# Substitutions in a minibinder against a putative lumazine-binding protein

The target is a putative lumazine-binding protein from bacterium A37T11, or possibly one domain of it.

Target sequence: MKMIVTPLFSAFIIFTSFTASKADGKPSNVSAVNNTLAQYVATVTQGRADHLDQLFSDSFTQRINGSGKANTFNKSQTIGLLKANKNIQQQCTTTFSIVDENNGCSIAKVEMKYPSFTKVDYVTITKDEKGYQVSQVVTTFK

Starting binder: MLQELYKRLRAIMLEQQEAAKSGKFKAYLEENGDEIVETMEKLVDEVEAENAITLNSIHILYLVLGKISSLGQKNGIDSELAKEAKKSADRIFE

Predicted complex (target, then binder):
């Protein structure tokens, strides 16, 4: 019987993806964007609910494709969900990378793979006077 | 009714987590798997009846499914419960 050590799997995968992003030869700001992205991933996969107000921009929105009705949600709704799920850790294989970056805006793809489905977050990270924050997430399930 | 279902499904995820840590996930799932899927079905039924899809309803269904499928696979459990749970979760988008 194999014991499940889900936080270790998630942490290991995050480290690997960070290394892959560095291979793109991006400017030194790539480390700051990767840190913000790693914080987002830890929040959604490890149930860490620290510093959520600082992680998400005030104008943050999340959209989930596939809904026939209200499918866009604001910062308060997203933080509410994440706080309610505090300490609930997910057993998924997580990979992430920066897909594009221009002028203080980075777009990342986060894939959270389970045997039965994959949750895909397209994460927009923007820089302002407060630093880098998550400003948009588009979530799909496949 | 929705808030009670969210609360129960979150408790279920914590129970799954603890059962896996203690090496008891297979027994836990054998004892509780039908209740888990039934509770997911009740959530979808209630969302449909109230026409009230939310961020919570979508996420909690897939997070519960995610634990069934991942912890089941890691513990060598047949995928039939995961197939039932996936069918229930996917109903949220119908």
């Amino acid at each position: 019987m194999k014991m499940i050590v889900t936080p270790l799997f998630s942490a290991f995968i995050i480290f690997t993806s960070f290394t892959a992003s560095k291979a793109d030869g991006k400017p030194s700001n790539v480390s700051a964007v990767n840190n913000t992205l790693a914080q987002y991933v830890a929040t959604v996969t490890q149930g860490r609910a620290d510093h959520l107000d600082q992680l998400f921009s005030d104008s943050f929105t999340q959209r989930i494709n596939g809904s026939g009705k209200a499918n866009t949600f604001n910062k308060s709704q997203t933080i509410g969900l994440l706080k309610a799920n505090k300490n609930i850790q997910q057993q998924c294989t997580t990979t992430f990378s920066i897909v594009d970056e221009n002028n203080g805006c980075s777009i990342a793809k986060v894939e959270m793979k389970y045997p039965s489905f994959t949750k895909v977050d397209y994460v927009t990270i923007t820089k302002d006077e407060k630093g880098y924050q998550v400003s948009q997430v588009v979530t799909t399930f496949k | 009714m929705l808030q009670e279902l969210y609360k129960r499904l979150r408790a279920i995820m914590l129970e799954q987590q603890e059962a896996a840590k203690s090496g008891k996930f297979k027994a836990y799932l054998e004892e509780n798997g039908d209740e888990i899927v039934e509770t997911m079905e009740k959530l979808v039924d209630e969302v449909e009846a109230e026409n009230a899809i939310t961020l919570n309803s979508i996420h909690i269904l897939y997070l519960v499914l995610g634990k069934i499928s991942s912890l089941g696979q890691k513990n060598g459990i047949d995928s039939e419960l995961a197939k039932e749970a996936k069918k229930s979760a996917d109903r949220i988008f119908e």

All structures and binding outcomes here were computed, and none was measured experimentally.

## L55->Y/N56->M/Q73->I

Binder L55 nestled among target Q62, I64, F73, T78 and L81, while binder N56 grazed target L81 and binder Q73 rested on target P115. Replacing them gave a large predicted loss, so the starting binder remained the best design so far. The complex could not be modelled reliably. Tyrosine may have crowded the leucine's site, but no substitution was isolated.

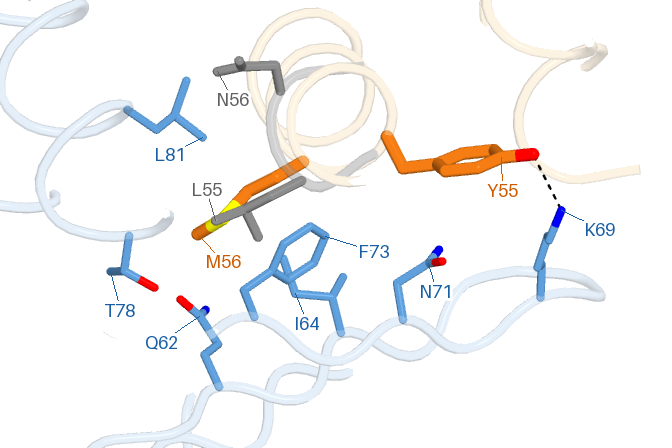
L55->Y/N56->M near target I64, F73 and L81, with old side chains gray, new ones orange and target residues blue. Throughout, dashed lines are the polar contacts of just the one model drawn; the description keeps to bonds found in a majority of the models.

## F93->A

Binder F93, in helix 4, lay against target I64, G66 and F141. Alanine was predicted to diminish binding sharply and was dropped. It only brushed target G66 and S67, probably leaving the hydrophobic patch uncovered.

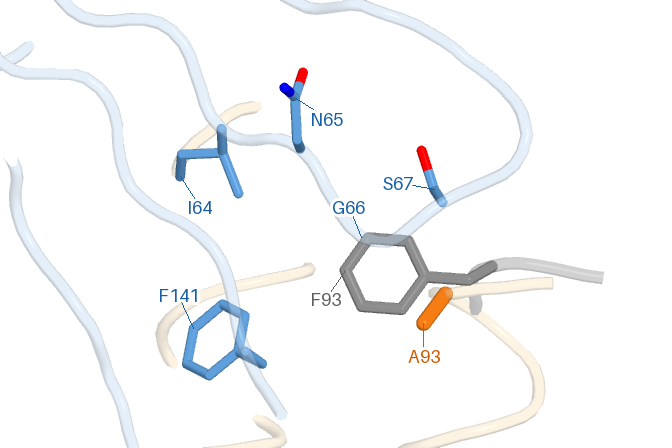
F93->A beside target I64, G66 and F141.

## Q17->I/G66->F/F93->Y

Binder Q17 hydrogen-bonded to the backbone of target N87 and Q89, binder G66 skimmed target Y114 and F117, and binder F93 covered its hydrophobic patch. A large predicted loss ruled this design out. No dependable pose emerged, though isoleucine's inability to make side-chain hydrogen bonds and the bulk replacing glycine were plausible causes.

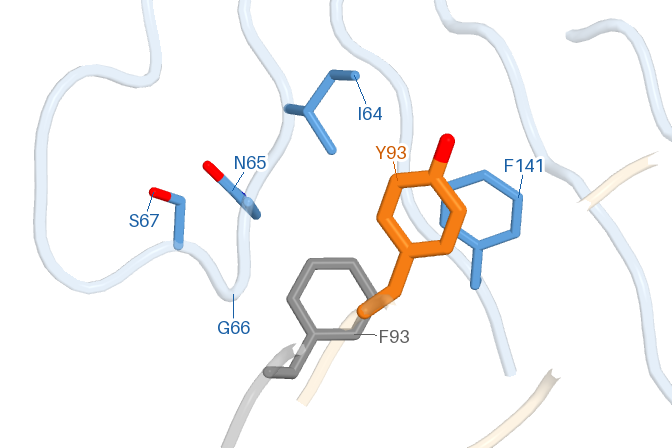
F93->Y laid onto the earlier pose, near target I64 and F141.

## K86->N

Binder K86 leaned on target S116. Asparagine was predicted to diminish binding greatly and was not kept. The shorter side chain scarcely reached the serine, although that small change hardly explained so large an effect.

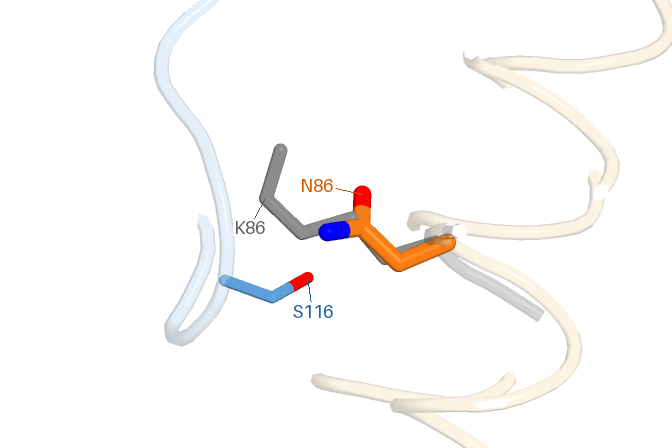
K86->N beside target S116.

## N51->Y/Q73->I/K74->W

Binder N51, in a loop, hydrogen-bonded to target K69. Binder Q73 met target P115, and binder K74 grazed target Q91. This combination was discarded after a large predicted loss. Its placement was too uncertain to show which substitution mattered.

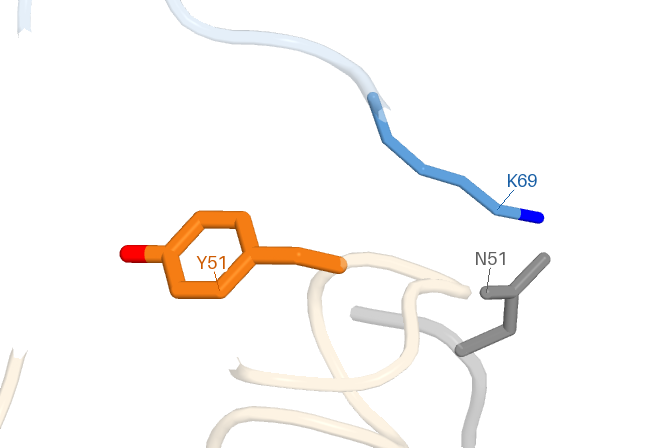
N51->Y laid onto the earlier pose, beside target K69.

## N51->K/I58->L/K67->Y

Binder N51 held target K69, binder I58 contacted target I64 and F141, and binder K67 hydrogen-bonded to target Q91 and the Q89 backbone. The predicted loss was large, and the design was set aside.

The binder shifted. Its K51 bonded to target K69 through the binder backbone, L58 traded target F141 for F73, and Y67 kept the bond to target Q89 while resting against Q91. Placing lysine near lysine may have contributed.

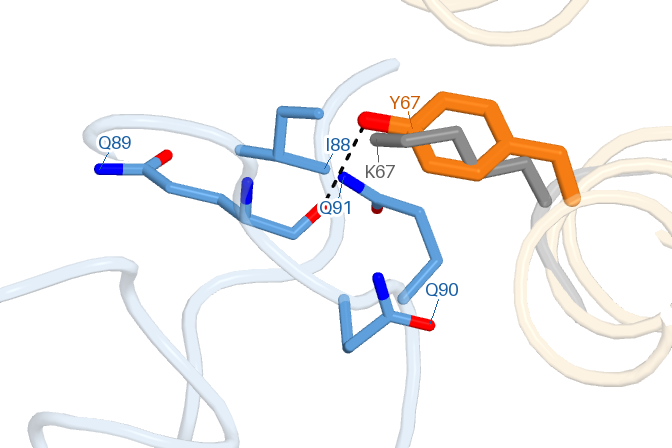
K67->Y beside target Q89 and Q91.

## L14->E/I58->L/K86->I

Binder L14 touched target I88, binder I58 touched target I64 and F141, and binder K86 touched target S116. Together the substitutions were predicted to diminish binding severely, and none was retained. No reliable pose was found, but a carboxylate would be expected to suit nonpolar I88 poorly.

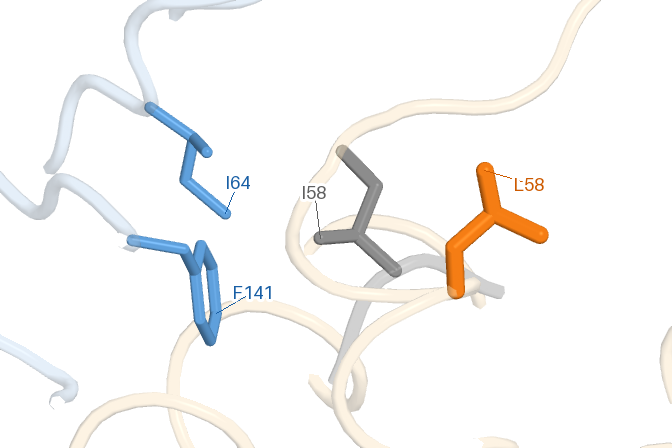
I58->L laid onto the earlier pose, near target I64 and F141.

## Q17->R

Binder Q17, in helix 1, bonded to the target backbone at N87 and Q89. Arginine brought a predicted loss, so glutamine stayed. R17 only skimmed target N87 and I88, and binder L14 lost contact with I88. Glutamine's amide probably fitted this loop better than the longer, charged side chain.

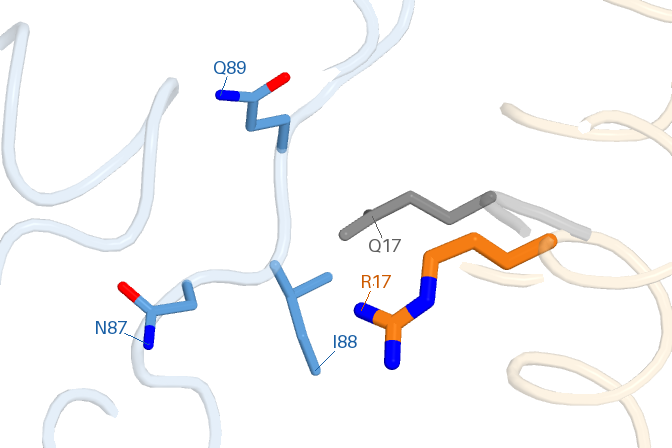
Q17->R beside target N87, I88 and Q89.

## R10->N/L63->Q/N75->M

Binder R10 lay along target A84 and I88 and hydrogen-bonded to N85. Binder L63 touched target Q90, while binder N75 had no lasting contact. The design suffered a large predicted loss and was dropped. Its pose was uncertain, so the loss of arginine's reach was only one possible cause.

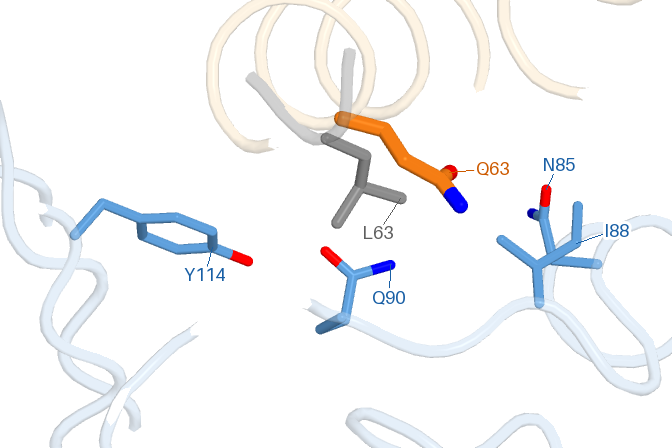
L63->Q near target N85, I88 and Q90.

## K74->Y

Binder K74 made only glancing contact with target Q91. Tyrosine was predicted to diminish binding greatly and was not adopted. It met target L8 and F12, outside the main site, while binder R10 lost its bond to target N85. The added hydrophobic contact may have come at the established interface's expense.

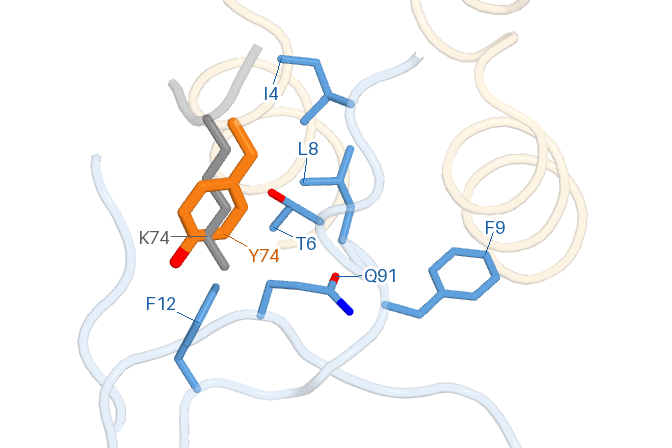
K74->Y near target L8, F12 and Q91.

## N75->R

Binder N75, in helix 3, had no persistent target partner. Arginine produced a large predicted loss and was discarded. The complex could not be placed reliably, and the contacts offered no explanation.

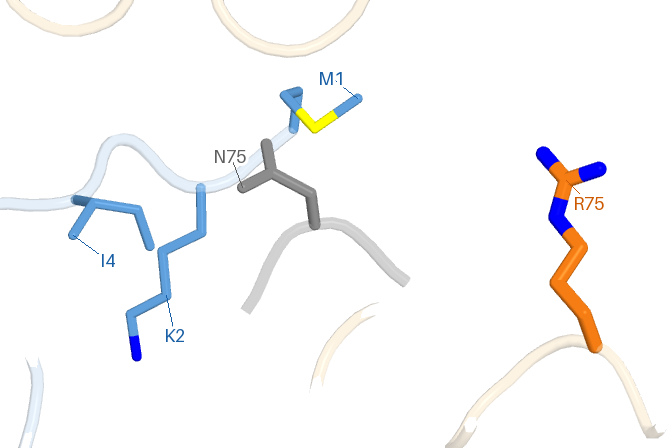
N75->R laid onto the earlier pose, near target M1, K2 and I4.

## N51->T

Binder N51 lay against target K69 and hydrogen-bonded to it. With threonine came a large predicted loss, so asparagine remained. T51 made no lasting target contact and the binder shifted, suggesting that the shorter, branched side chain could not anchor this loop.

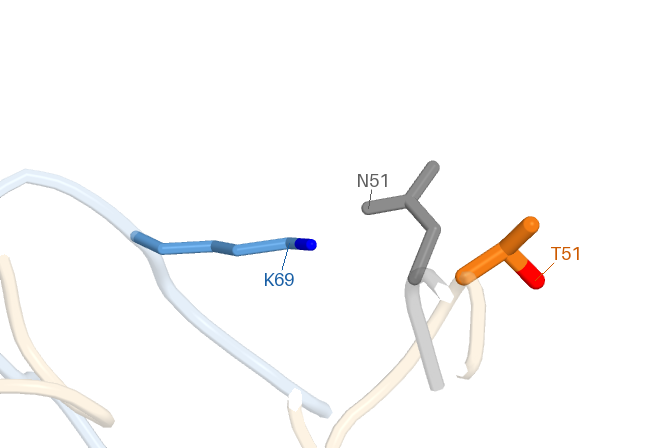
N51->T near target K69.

## T54->W/L71->Y/K86->E

Binder T54 brushed target F73, binder L71 rested on target Q91, and binder K86 met target S116. These substitutions were predicted to diminish binding sharply and were abandoned. Without a trustworthy pose, added bulk and charge reversal could not be told apart as causes.

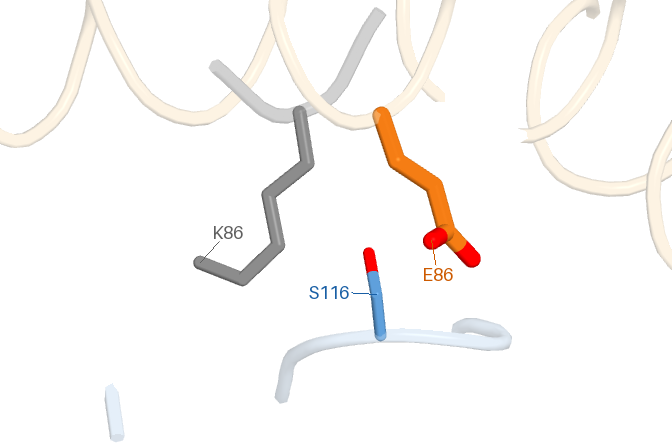
K86->E beside target S116.

## L55->K

Binder L55, in helix 3, sat in a partly hydrophobic site formed by target I64, F73, L81, Q62 and T78. Lysine gave a large predicted loss, leaving the starting binder as the best design so far. K55 hydrogen-bonded to target Q62 and T78, but binder H59 lost its bond to target K119. The new bonds probably did not repay the cost of burying a charge.

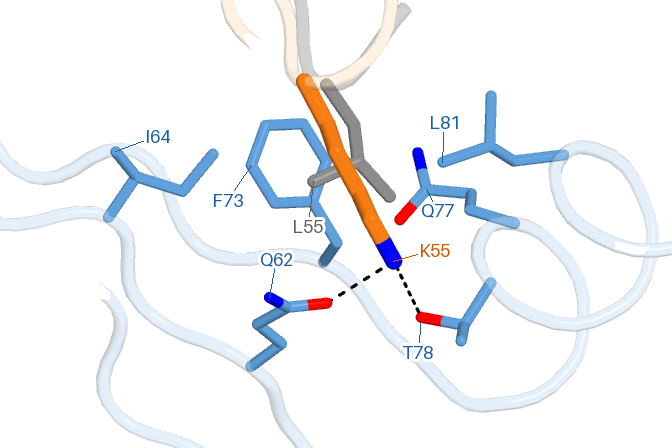
L55->K among target Q62, I64, F73, T78 and L81.

## Y62->V/N75->F/F93->N

Binder Y62 contacted target F117 and F141, binder N75 had no regular partner, and binder F93 covered target I64, G66 and F141. The outcome was a large predicted loss, and nothing was carried forward.

In a shifted pose, binder V62 and N93 contacted only target F117, and binder F75 found no lasting partner. Binder K67 and S70 lost their bonds to the target backbone. Removing both rings from target F141 probably weakened the hydrophobic center of the interface.

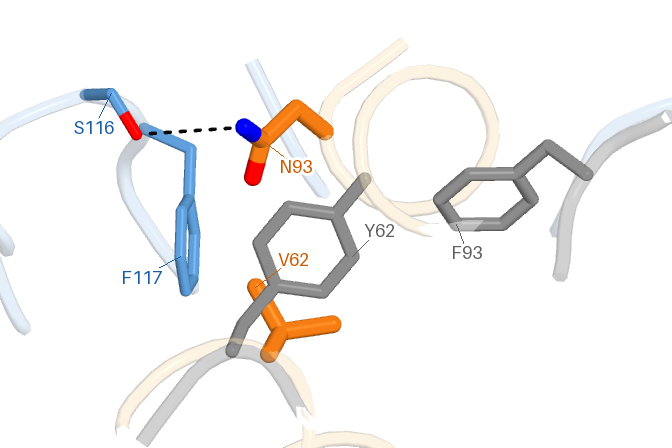
F93->N/Y62->V near target S116 and F117, with the old binder laid onto the new pose.

## K67->Q

Binder K67 hydrogen-bonded to target Q91 and the backbone of Q89. Glutamine was predicted to boost binding, and this became the best design so far. Q67 kept only the backbone bond, while binder N56 settled against target L81 and the binder's L63 backbone bonded to target Q90. A compact, neutral amide may have let helix 3 seat better.

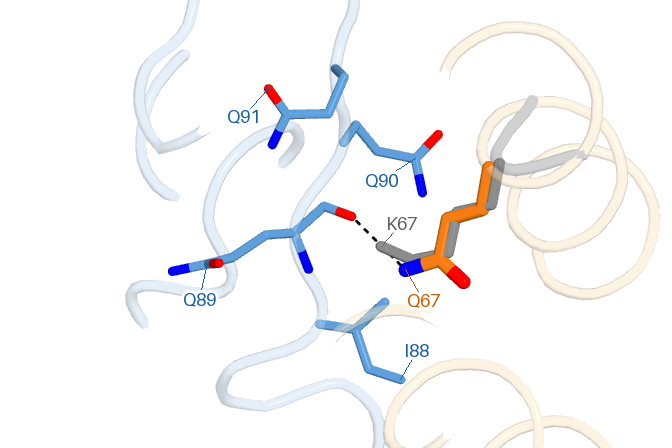
K67->Q beside target Q89, Q90 and Q91.

## F25->Y/H59->E/L63->M

In the design carrying Q67, binder F25 had no lasting target contact, binder H59 touched target I64 and L81, and binder L63 met target Q90. The substitutions yielded a predicted gain and were all kept.

Binder E59 formed a salt bridge with target K119 and a hydrogen bond to Q62 while still touching L81. Binder M63 spread across target N85, I88 and Q90, whereas binder Y25 stayed off the interface. Charge pairing and methionine's flexible reach were plausible reasons, though neither was tested alone.

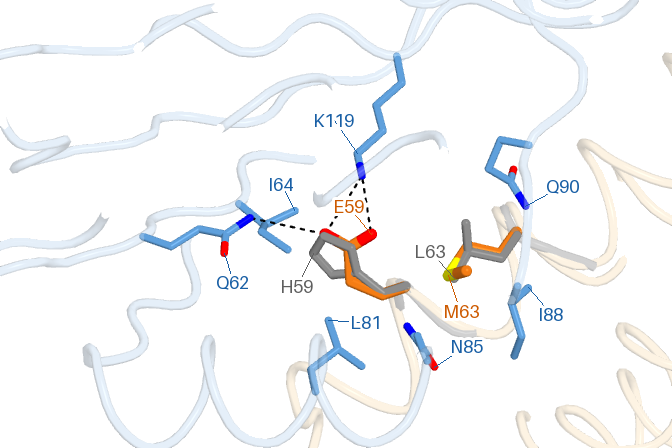
H59->E/L63->M near target Q62, N85, I88, Q90 and K119.

## The resulting binder

The best design overall carried F25->Y/H59->E/L63->M/K67->Q, with a large predicted gain over the start and a confidently modelled interface.

Final binder: MLQELYKRLRAIMLEQQEAAKSGKYKAYLEENGDEIVETMEKLVDEVEAENAITLNSIEILYMVLGQISSLGQKNGIDSELAKEAKKSADRIFE

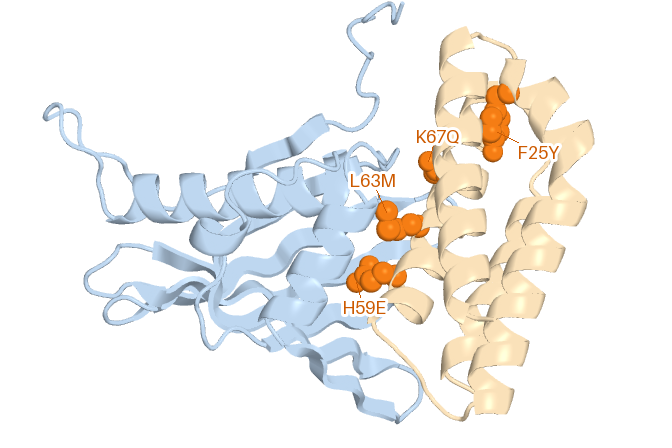
The final complex, with the target pale blue, the binder pale orange and substituted side chains as orange spheres.

## What this target wants from a binder

The predictions favor nonpolar cover for target I64, F73, L81, F117 and F141, supplied by aliphatic binder L55 and I58 and aromatic Y62 and F93. Target I88 is covered by binder M13, L14 and, in the best design, M63.

Around these patches, the predictions favor well-fitted polar groups: binder R10 at target N85, glutamines at binder 17 and 67 for the target's N87 and Q89 backbone, and binder S70 for the Q91 backbone. An acid at binder 59 appears to suit target K119, although it was tested only in combination. Binder N51 and K86 are also worth keeping.

The predictions disfavor shrinking binder F93 or placing lysine at binder 55, arginine at 17 or 75, or tyrosine at 74. New contacts did not reliably improve predicted binding when established ones were lost.